# Shaping a nanobody to the surface of HPr

How can one binder cover exposed methionine and isoleucine side chains while satisfying the polar groups around them? That is the problem posed by this largely helical site on the phosphocarrier protein HPr from Mycoplasmataceae. All structures and binding effects here are computed, and only experiments could confirm them.

Target sequence: MKKINVTIIDPVGLHARPASVVVQAANEFESDITIKNGSHEGNLKSIMNVMAMQISEGTNIDIIANGSDEEKAIEKLNEVLKTNKLI

Starting nanobody: QVQLVESGGGSVQAGGSLRLSCAASGTTSNILAMGWFRQAPGKEREGVAALLTSDGSTYYADSVKGRFTVSLDNAKNTVYLQMNSLKPEDTALYYCAAERREFNRLGRLIIVIYWGQGTQVTVSA

This is the structural model for those sequences.
């Protein structure tokens, strides 16, 4: 299991456009990937799950990867989040 | 394989209502979510509303909250979007989407999103 903790800085939050980029990246990996906001969690491979979490600017989230490629998944997701200025 | 067929689009004056329907067919087991996205000219596709099949949770974009209602008829695998108090800003091509858990060619369990062809909604001032 690998985890990162990040804070969303995009003024609109993790809305559909940037969420779709992150979800696409998550789907490249066989690991299970979970996004958590406190007690709420969702499947980061599902755009509608992510949208239903309604993550806004300033929200602290955990991204948790669990699987054979978990380290590579976390590295890629961190890169995608930074590149898209979501963190 | 999932096929999505939208209907119910059209032209209406501001303040009017439309009801969109999207019927899912094919292999509809393991659908995790169904919902609606839209794309206006010159803009990127955005999420409008979604419904999660696990617990019935719904999502609405802030711009449509209170005016639009998403619902699901499980027996017919059909998702609806009731659009009330329509504004010119709602003019867009509306896409139905469904997410399904399935195995890929490598035997991994992934989530695949299926899209309909889109239905045009035009709201005139």
């Amino acid at each position: 299991m690998k985890k990162i903790n990040v804070t969303i800085i995009d003024p609109v939050g993790l809305h559909a456009r940037p969420a779709s980029v992150v979800v696409q990246a998550a789907n490249e990996f066989e690991s299970d990937i979970t996004i958590k906001n406190g007690s709420h969690e969702g499947n980061l491979k599902s755009i509608m799950n992510v949208m239903a979490m309604q993550i806004s600017e300033g929200t602290n989230i955990d991204i948790i990867a669990n699987g054979s490629d978990e380290e590579k998944a976390i590295e890629k997701l961190n890169e995608v989040l930074k590149t898209n200025k979501l963190i | 394989q999932v096929q999505l067929v939208e209907s119910g689009g059209g032209s209406v004056q501001a303040g009017g209502s439309l009801r969109l329907s999207c019927a899912a067919s094919g292999t509809t087991s393991n659908i995790l979510a169904m919902g609606w996205f839209r794309q206006a000219p010159g803009k990127e596709r955005e999420g409008v509303a979604a419904l999660l099949t696990s617990d019935g949770s719904t999502y609405y974009a802030d711009s449509v909250k209170g005016r639009f209602t998403v619902s699901l008829d499980n027996a017919k695998n059909t998702v609806y979007l009731q659009m009330n108090s329509l504004k010119p800003e709602d003019t867009a091509l509306y896409y139905c989407a469904a997410e399904r858990r399935e195995f890929n060619r490598l035997g991994r369990l992934i989530i695949v999103i299926y899209w309909g062809q889109g239905t045009q909604v035009t709201v005139s001032a």

Numbering is sequential along each chain, with no antibody scheme. Substitutions are always in the binder and are made on the current lead, initially the starting nanobody.

## Design 1

Q: What follows from Met34 to Val, Leu52 to Asn and Thr53 to Val?

A: The design is a poorer predicted binder, with no reliable pose. In the lead, Leu52 in CDR2 rests against target Met48, Asn49 and Ala52, while the other two positions make little or no contact. Losing that nonpolar packing is a plausible cause.

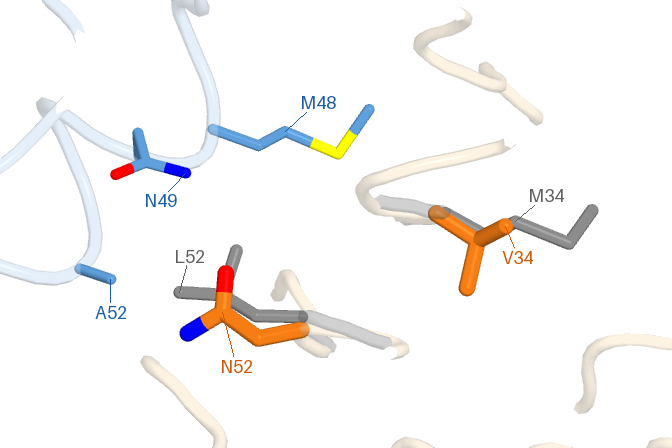
Leu52 to Asn and Met34 to Val on the earlier pose near target Met48, Asn49 and Ala52, with old side chains gray, new ones orange and target residues blue. Throughout, dashed lines are the polar contacts of just the one model drawn; the discussion ignores those that don't recur across predictions.

## Design 2

Q: How does Leu52 to Asn fare alongside Arg101 to His?

A: It is predicted to bind worse and cannot be placed confidently. Arg101 in CDR3 has no stable contact to lose, so suspicion falls on the polar Asn52 shared with design 1.

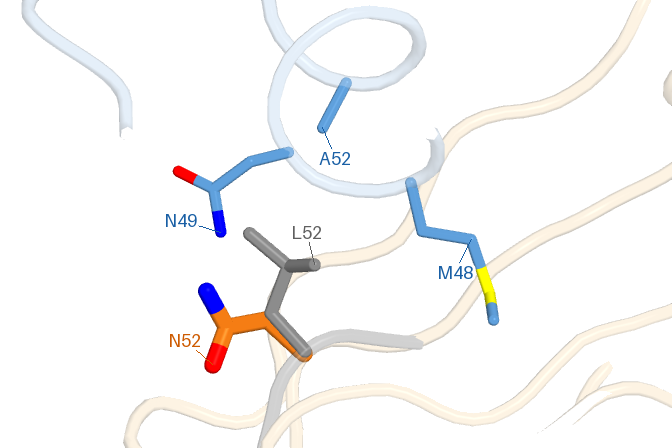
Leu52 to Asn on the earlier pose, beside target Met48, Asn49 and Ala52.

## Design 3

Q: What do Gly35 to Phe and Ile111 to Asp do?

A: The result is far inferior by the score, and its pose is uncertain. Gly35 grazes target Met48, where a ring may not fit. Ile111 lies against target Lys45 and Ser46, packing that a short, charged aspartate may fail to replace.

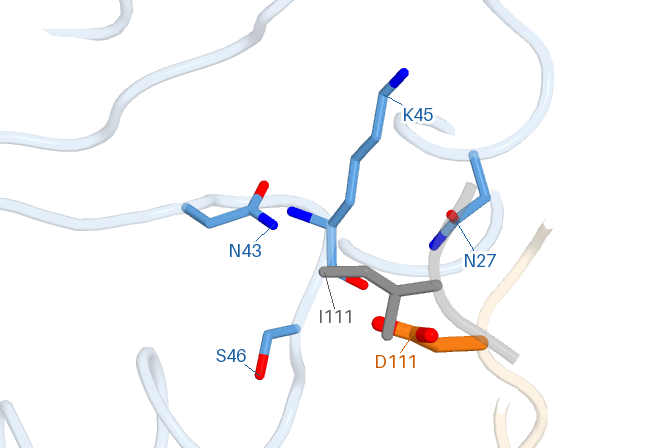
Ile111 to Asp near target Lys45 and Ser46.

## Design 4

Q: What happens with Tyr59 to Leu and Ile110 to Leu?

A: The modelled interface deteriorates. Tyr59 in CDR2 covers target Met51, Ala52 and Gln54, whereas leucine meets Asn49, Ala52 and Met53 in a shifted pose. Position 110 stays peripheral. Binder Asp62 gains a hydrogen bond to target His40, but the gains apparently do not offset losses such as the salt bridge from binder Glu44 to target Arg17.

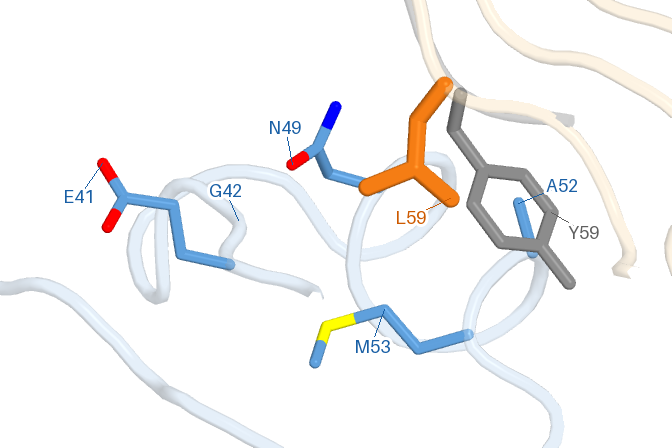
Tyr59 to Leu near target Asn49, Ala52 and Met53, with the old binder overlaid on the new pose.

## Design 5

Q: How does the site respond to Ala33 to Arg and Arg108 to Asp?

A: Predicted binding is much worse, and no dependable pose emerges. Ala33 in CDR1 sits against target Met48, probably a poor place for a long, charged side chain. Arg108 forms a salt bridge with target Glu30, which aspartate would tend to repel.

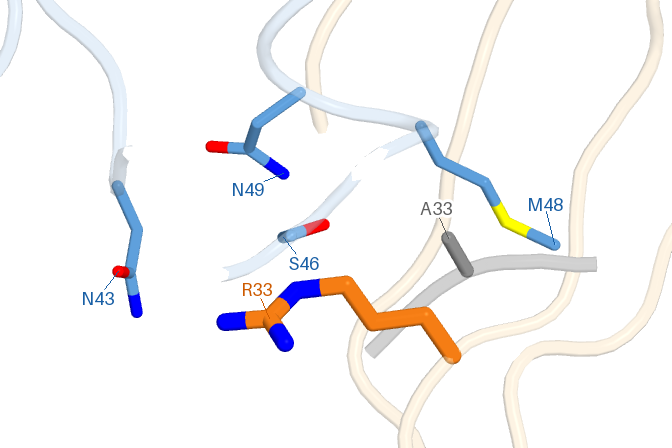
Ala33 to Arg beside target Ser46, Met48 and Asn49.

## Design 6

Q: What is the effect of Met34 to Val with Ile111 to Leu?

A: This design is inferior by the score. Leu111 keeps the contact with target Ser46 but loses Lys45, and binder Leu52 comes off target Met48. Position 34 stays marginal, so the altered branching at 111 may be responsible.

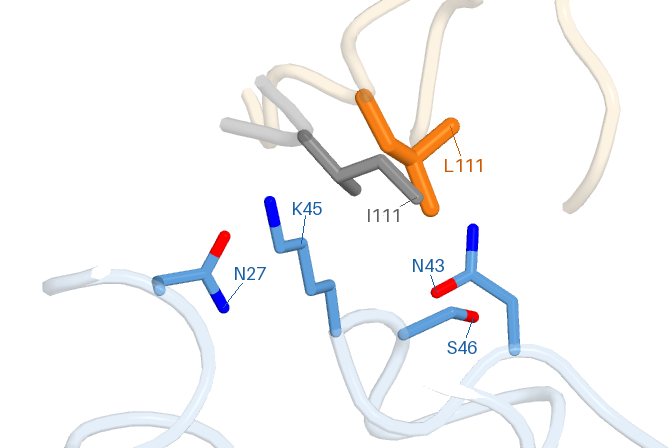
Ile111 to Leu near target Lys45 and Ser46.

## Design 7

Q: What comes of Ile111 to Phe and Ile113 to Ser?

A: They give a far poorer predicted binder with no trustworthy pose. Phenylalanine may be too bulky against target Lys45 and Ser46, while serine removes a nonpolar side chain that brushes target Ile47.

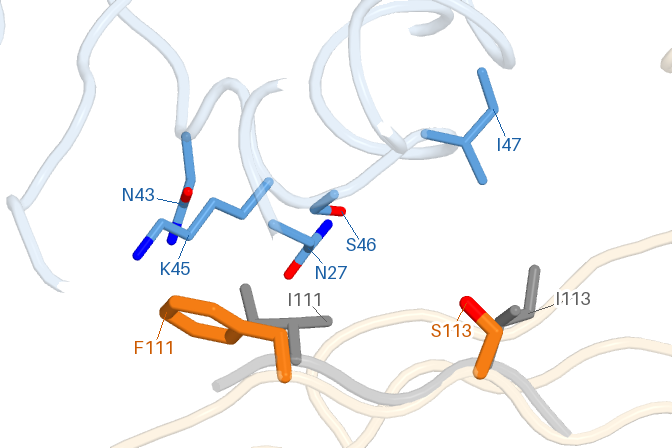
Ile111 to Phe and Ile113 to Ser on the earlier pose, near target Lys45, Ser46 and Ile47.

## Design 8

Q: And Ile111 to Glu with Ile113 to Trp?

A: This pair is predicted to bind far worse, its placement unresolved. Glutamate could in principle pair with target Lys45, but it sacrifices isoleucine's nonpolar surface, and tryptophan may crowd target Ile47.

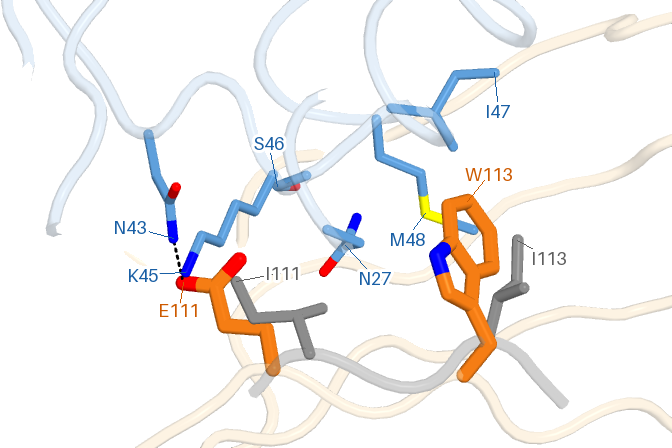
Ile111 to Glu and Ile113 to Trp near target Lys45, Ser46, Ile47 and Met48.

## Design 9

Q: How do Met34 to Val and Asp55 to Ser fare?

A: The design is a better predicted binder and becomes the current lead. The contacts do not explain why: position 34 still only grazes target Met48, position 55 makes no lasting contact, and binder Arg108 loses its hydrogen bond to the backbone of target Glu28.

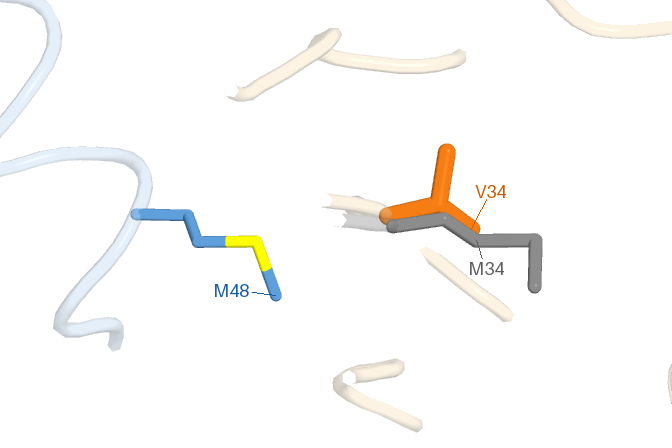
Met34 to Val beside target Met48.

## Design 10

Q: What follows from Leu32 to Tyr, Ala50 to Val and Ile113 to Leu?

A: The modelled interface improves greatly, and all three join the current lead. Where Leu32 in CDR1 scarcely reaches the target, tyrosine hydrogen-bonds to target Asn43 and lies against Lys45 and Ser46. Val50 keeps alanine's contact with target Met48 and adds Asn49. Position 113 goes from brushing target Ile47 to packing against Ile47, Met48 and Met51, a natural match for leucine.

The pose shifts, moving binder Leu52 from target Asn49 and Ala52 to Asn43. Fuller coverage of the nonpolar patch and its rim probably explains the gain, though no single substitution can be credited.

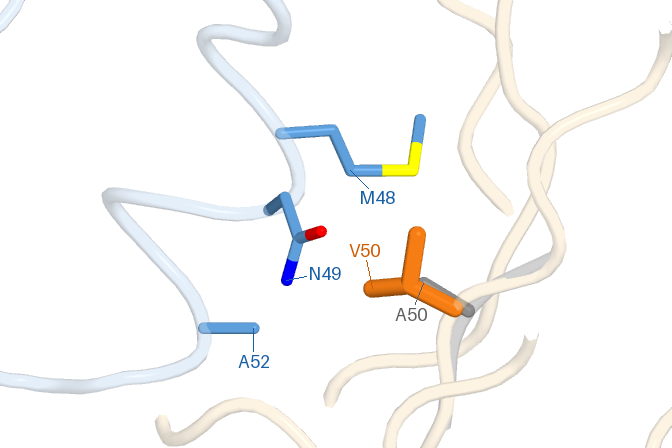
Ala50 to Val near target Met48, Asn49 and Ala52, with the old binder overlaid on the new pose.

## Design 11

Q: What do Tyr32 to Gln, Val50 to Phe and Ala98 to Ile do?

A: The modelled interface deteriorates sharply. Gln32 loses tyrosine's hydrogen bond and most of its packing. Phe50 reaches target Met48 and Met51, but the pose moves and binder Phe37 loses target Met48 and Ala52, suggesting crowding. Position 98 remains marginal.

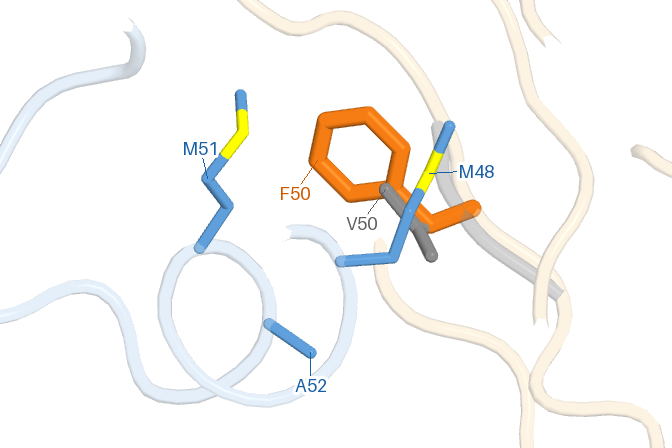
Val50 to Phe near target Met48, Met51 and Ala52, with the old binder overlaid on the new pose.

## Design 12

Q: What happens with Tyr59 to Leu and Glu99 to Leu?

A: The design is far inferior by the score and lacks a reliable pose. Glu99 in CDR3 hydrogen-bonds to target Ser46 and the backbone of Ile47 and Met48, which a leucine side chain cannot do. That loss likely matters, although Tyr59's packing against target His40, Ala52 and Met53 is also at stake.

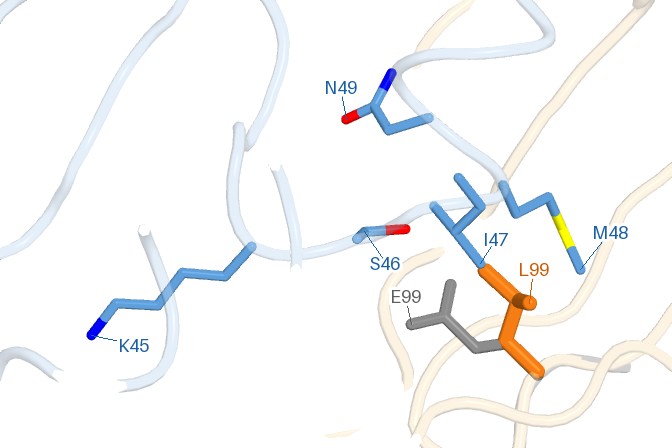
Glu99 to Leu on the earlier pose, near target Ser46, Ile47 and Met48.

## Design 13

Q: What comes of Leu52 to Val, Tyr59 to Phe and Leu109 to Ile?

A: Together they make a poorer predicted binder. Phe59 and Ile109 retain their predecessors' contacts, but Val52 only skims target Asn43, where leucine packs. Shorter reach is one possible cause, and the missing tyrosine hydroxyl another.

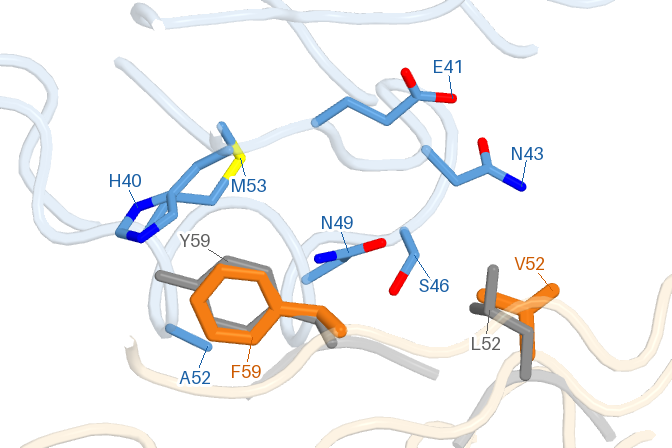
Tyr59 to Phe and Leu52 to Val near target His40, Asn43, Ala52 and Met53.

## Design 14

Q: How does the site respond to Arg101 to Gln and Leu109 to Ala?

A: Binding is predicted to be worse. In the current lead, Arg101 hydrogen-bonds to target Asn27 and the Lys45 backbone, while Leu109 rests on target Asn27 and bonds through its own backbone to Gln24. The replacements lose these contacts and the pose shifts, so their separate costs are unclear.

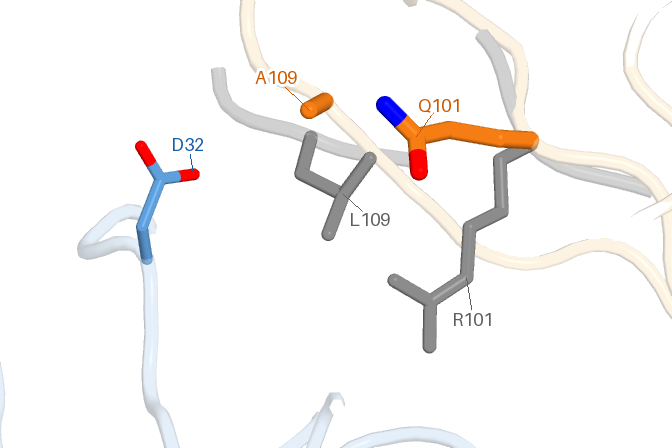
Leu109 to Ala and Arg101 to Gln with target Asp32, the old binder overlaid on the new pose.

## Design 15

Q: What is the effect of Arg108 to Gln with Ile111 to Pro?

A: The result is a much poorer predicted binder. Neither residue at 108 holds a steady contact, and Pro111 packs against target Ile47, which isoleucine now only grazes. However, binder Leu109 loses its backbone hydrogen bond to target Gln24, suggesting that proline distorts CDR3.

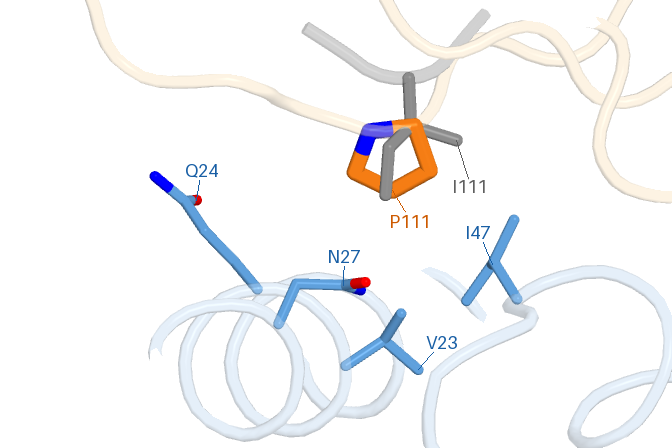
Ile111 to Pro near target Val23, Gln24, Asn27 and Ile47.

## Design 16

Q: What follows from Ala33 to Asp and Arg101 to Ile?

A: The design is predicted to bind far worse, with no convincing pose. Aspartate would press a charge against target Met48, probably an expensive replacement for alanine's methyl group. Isoleucine also cannot make Arg101's hydrogen bonds.

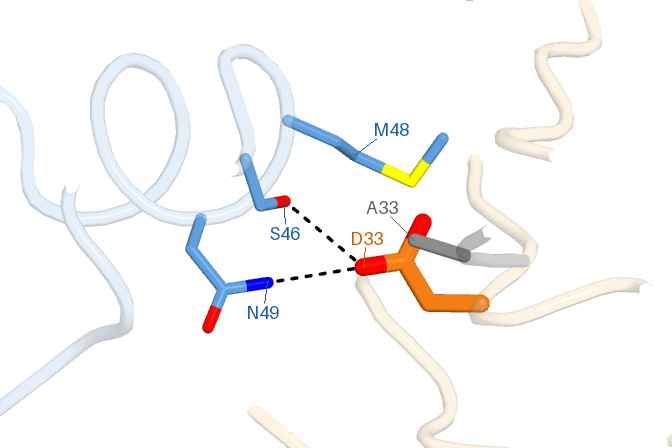
Ala33 to Asp beside target Ser46, Met48 and Asn49.

## Design 17

Q: What do Arg101 to His and Val112 to Thr do?

A: This design is superior by the score and becomes the current lead. His101 gives up arginine's hydrogen bonds and only brushes target Asn27 and Lys45, while position 112 has no stable contact either way. The contacts leave the gain unexplained, but suggest those bonds are dispensable.

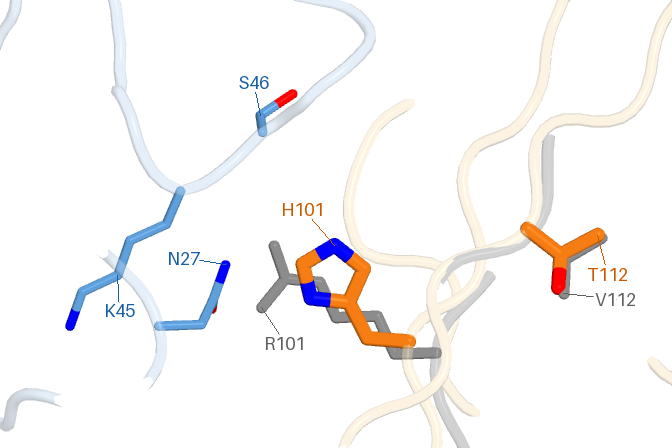
Arg101 to His and Val112 to Thr with target Asn27, Lys45 and Ser46.

## Design 18

Q: How do Tyr32 to Glu and Val34 to Ile fare?

A: The modelled interface deteriorates. Glu32 loses tyrosine's contacts with target Asn43, Lys45 and Ser46, and binder Val50 comes off target Asn49. Position 34 stays marginal, so the missing tyrosine is the likelier cause.

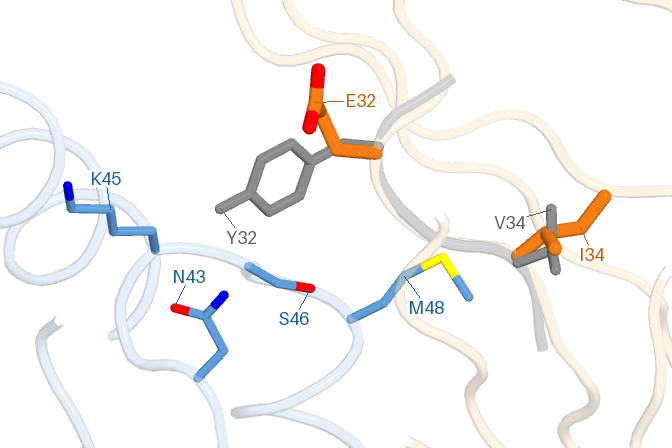
Tyr32 to Glu and Val34 to Ile near target Asn43, Lys45, Ser46 and Met48.

## What this target wants

Design 17 is the best overall, a far better predicted binder than the start. It carries Tyr32, Val34, Val50, Ser55, His101, Thr112 and Leu113.

Its sequence: QVQLVESGGGSVQAGGSLRLSCAASGTTSNIYAVGWFRQAPGKEREGVAVLLTSSGSTYYADSVKGRFTVSLDNAKNTVYLQMNSLKPEDTALYYCAAERHEFNRLGRLIITLYWGQGTQVTVSA

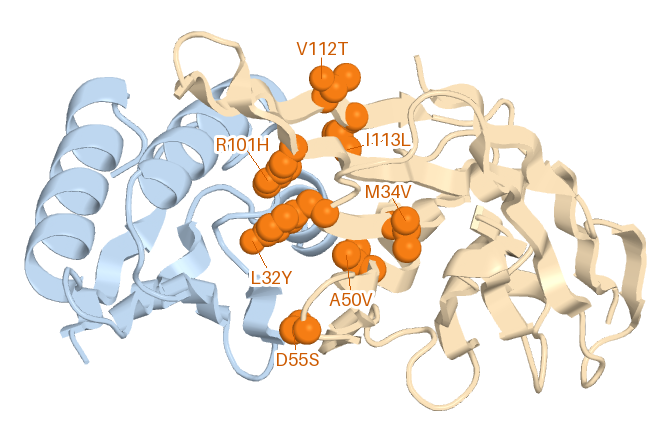
The final complex, with the target pale blue, the binder pale orange and side chains that differ from the start as orange spheres.

The predictions favor nonpolar side chains around target Met48 and its neighbors, supplied by binder Phe37, Val50, Ala97 and Leu113. At the rim they favor tyrosines, which both pack and hydrogen-bond: binder Tyr32 near target Asn43 and Lys45, and binder Tyr59 near target His40 and Ala52. Binder Leu52 adds packing against target Asn43. Polar anchors run from binder Glu99 to target Ser46 and the adjoining backbone, from binder Asp62 to target His40, and from the binder's Leu109 backbone to target Gln24.

The predictions disfavor charge at binder position 33, aromatic bulk at 35 or 50, asparagine or valine at 52, and replacing Tyr32, Tyr59, Glu99 or Ile111. Because every design combines substitutions, these preferences remain inferences.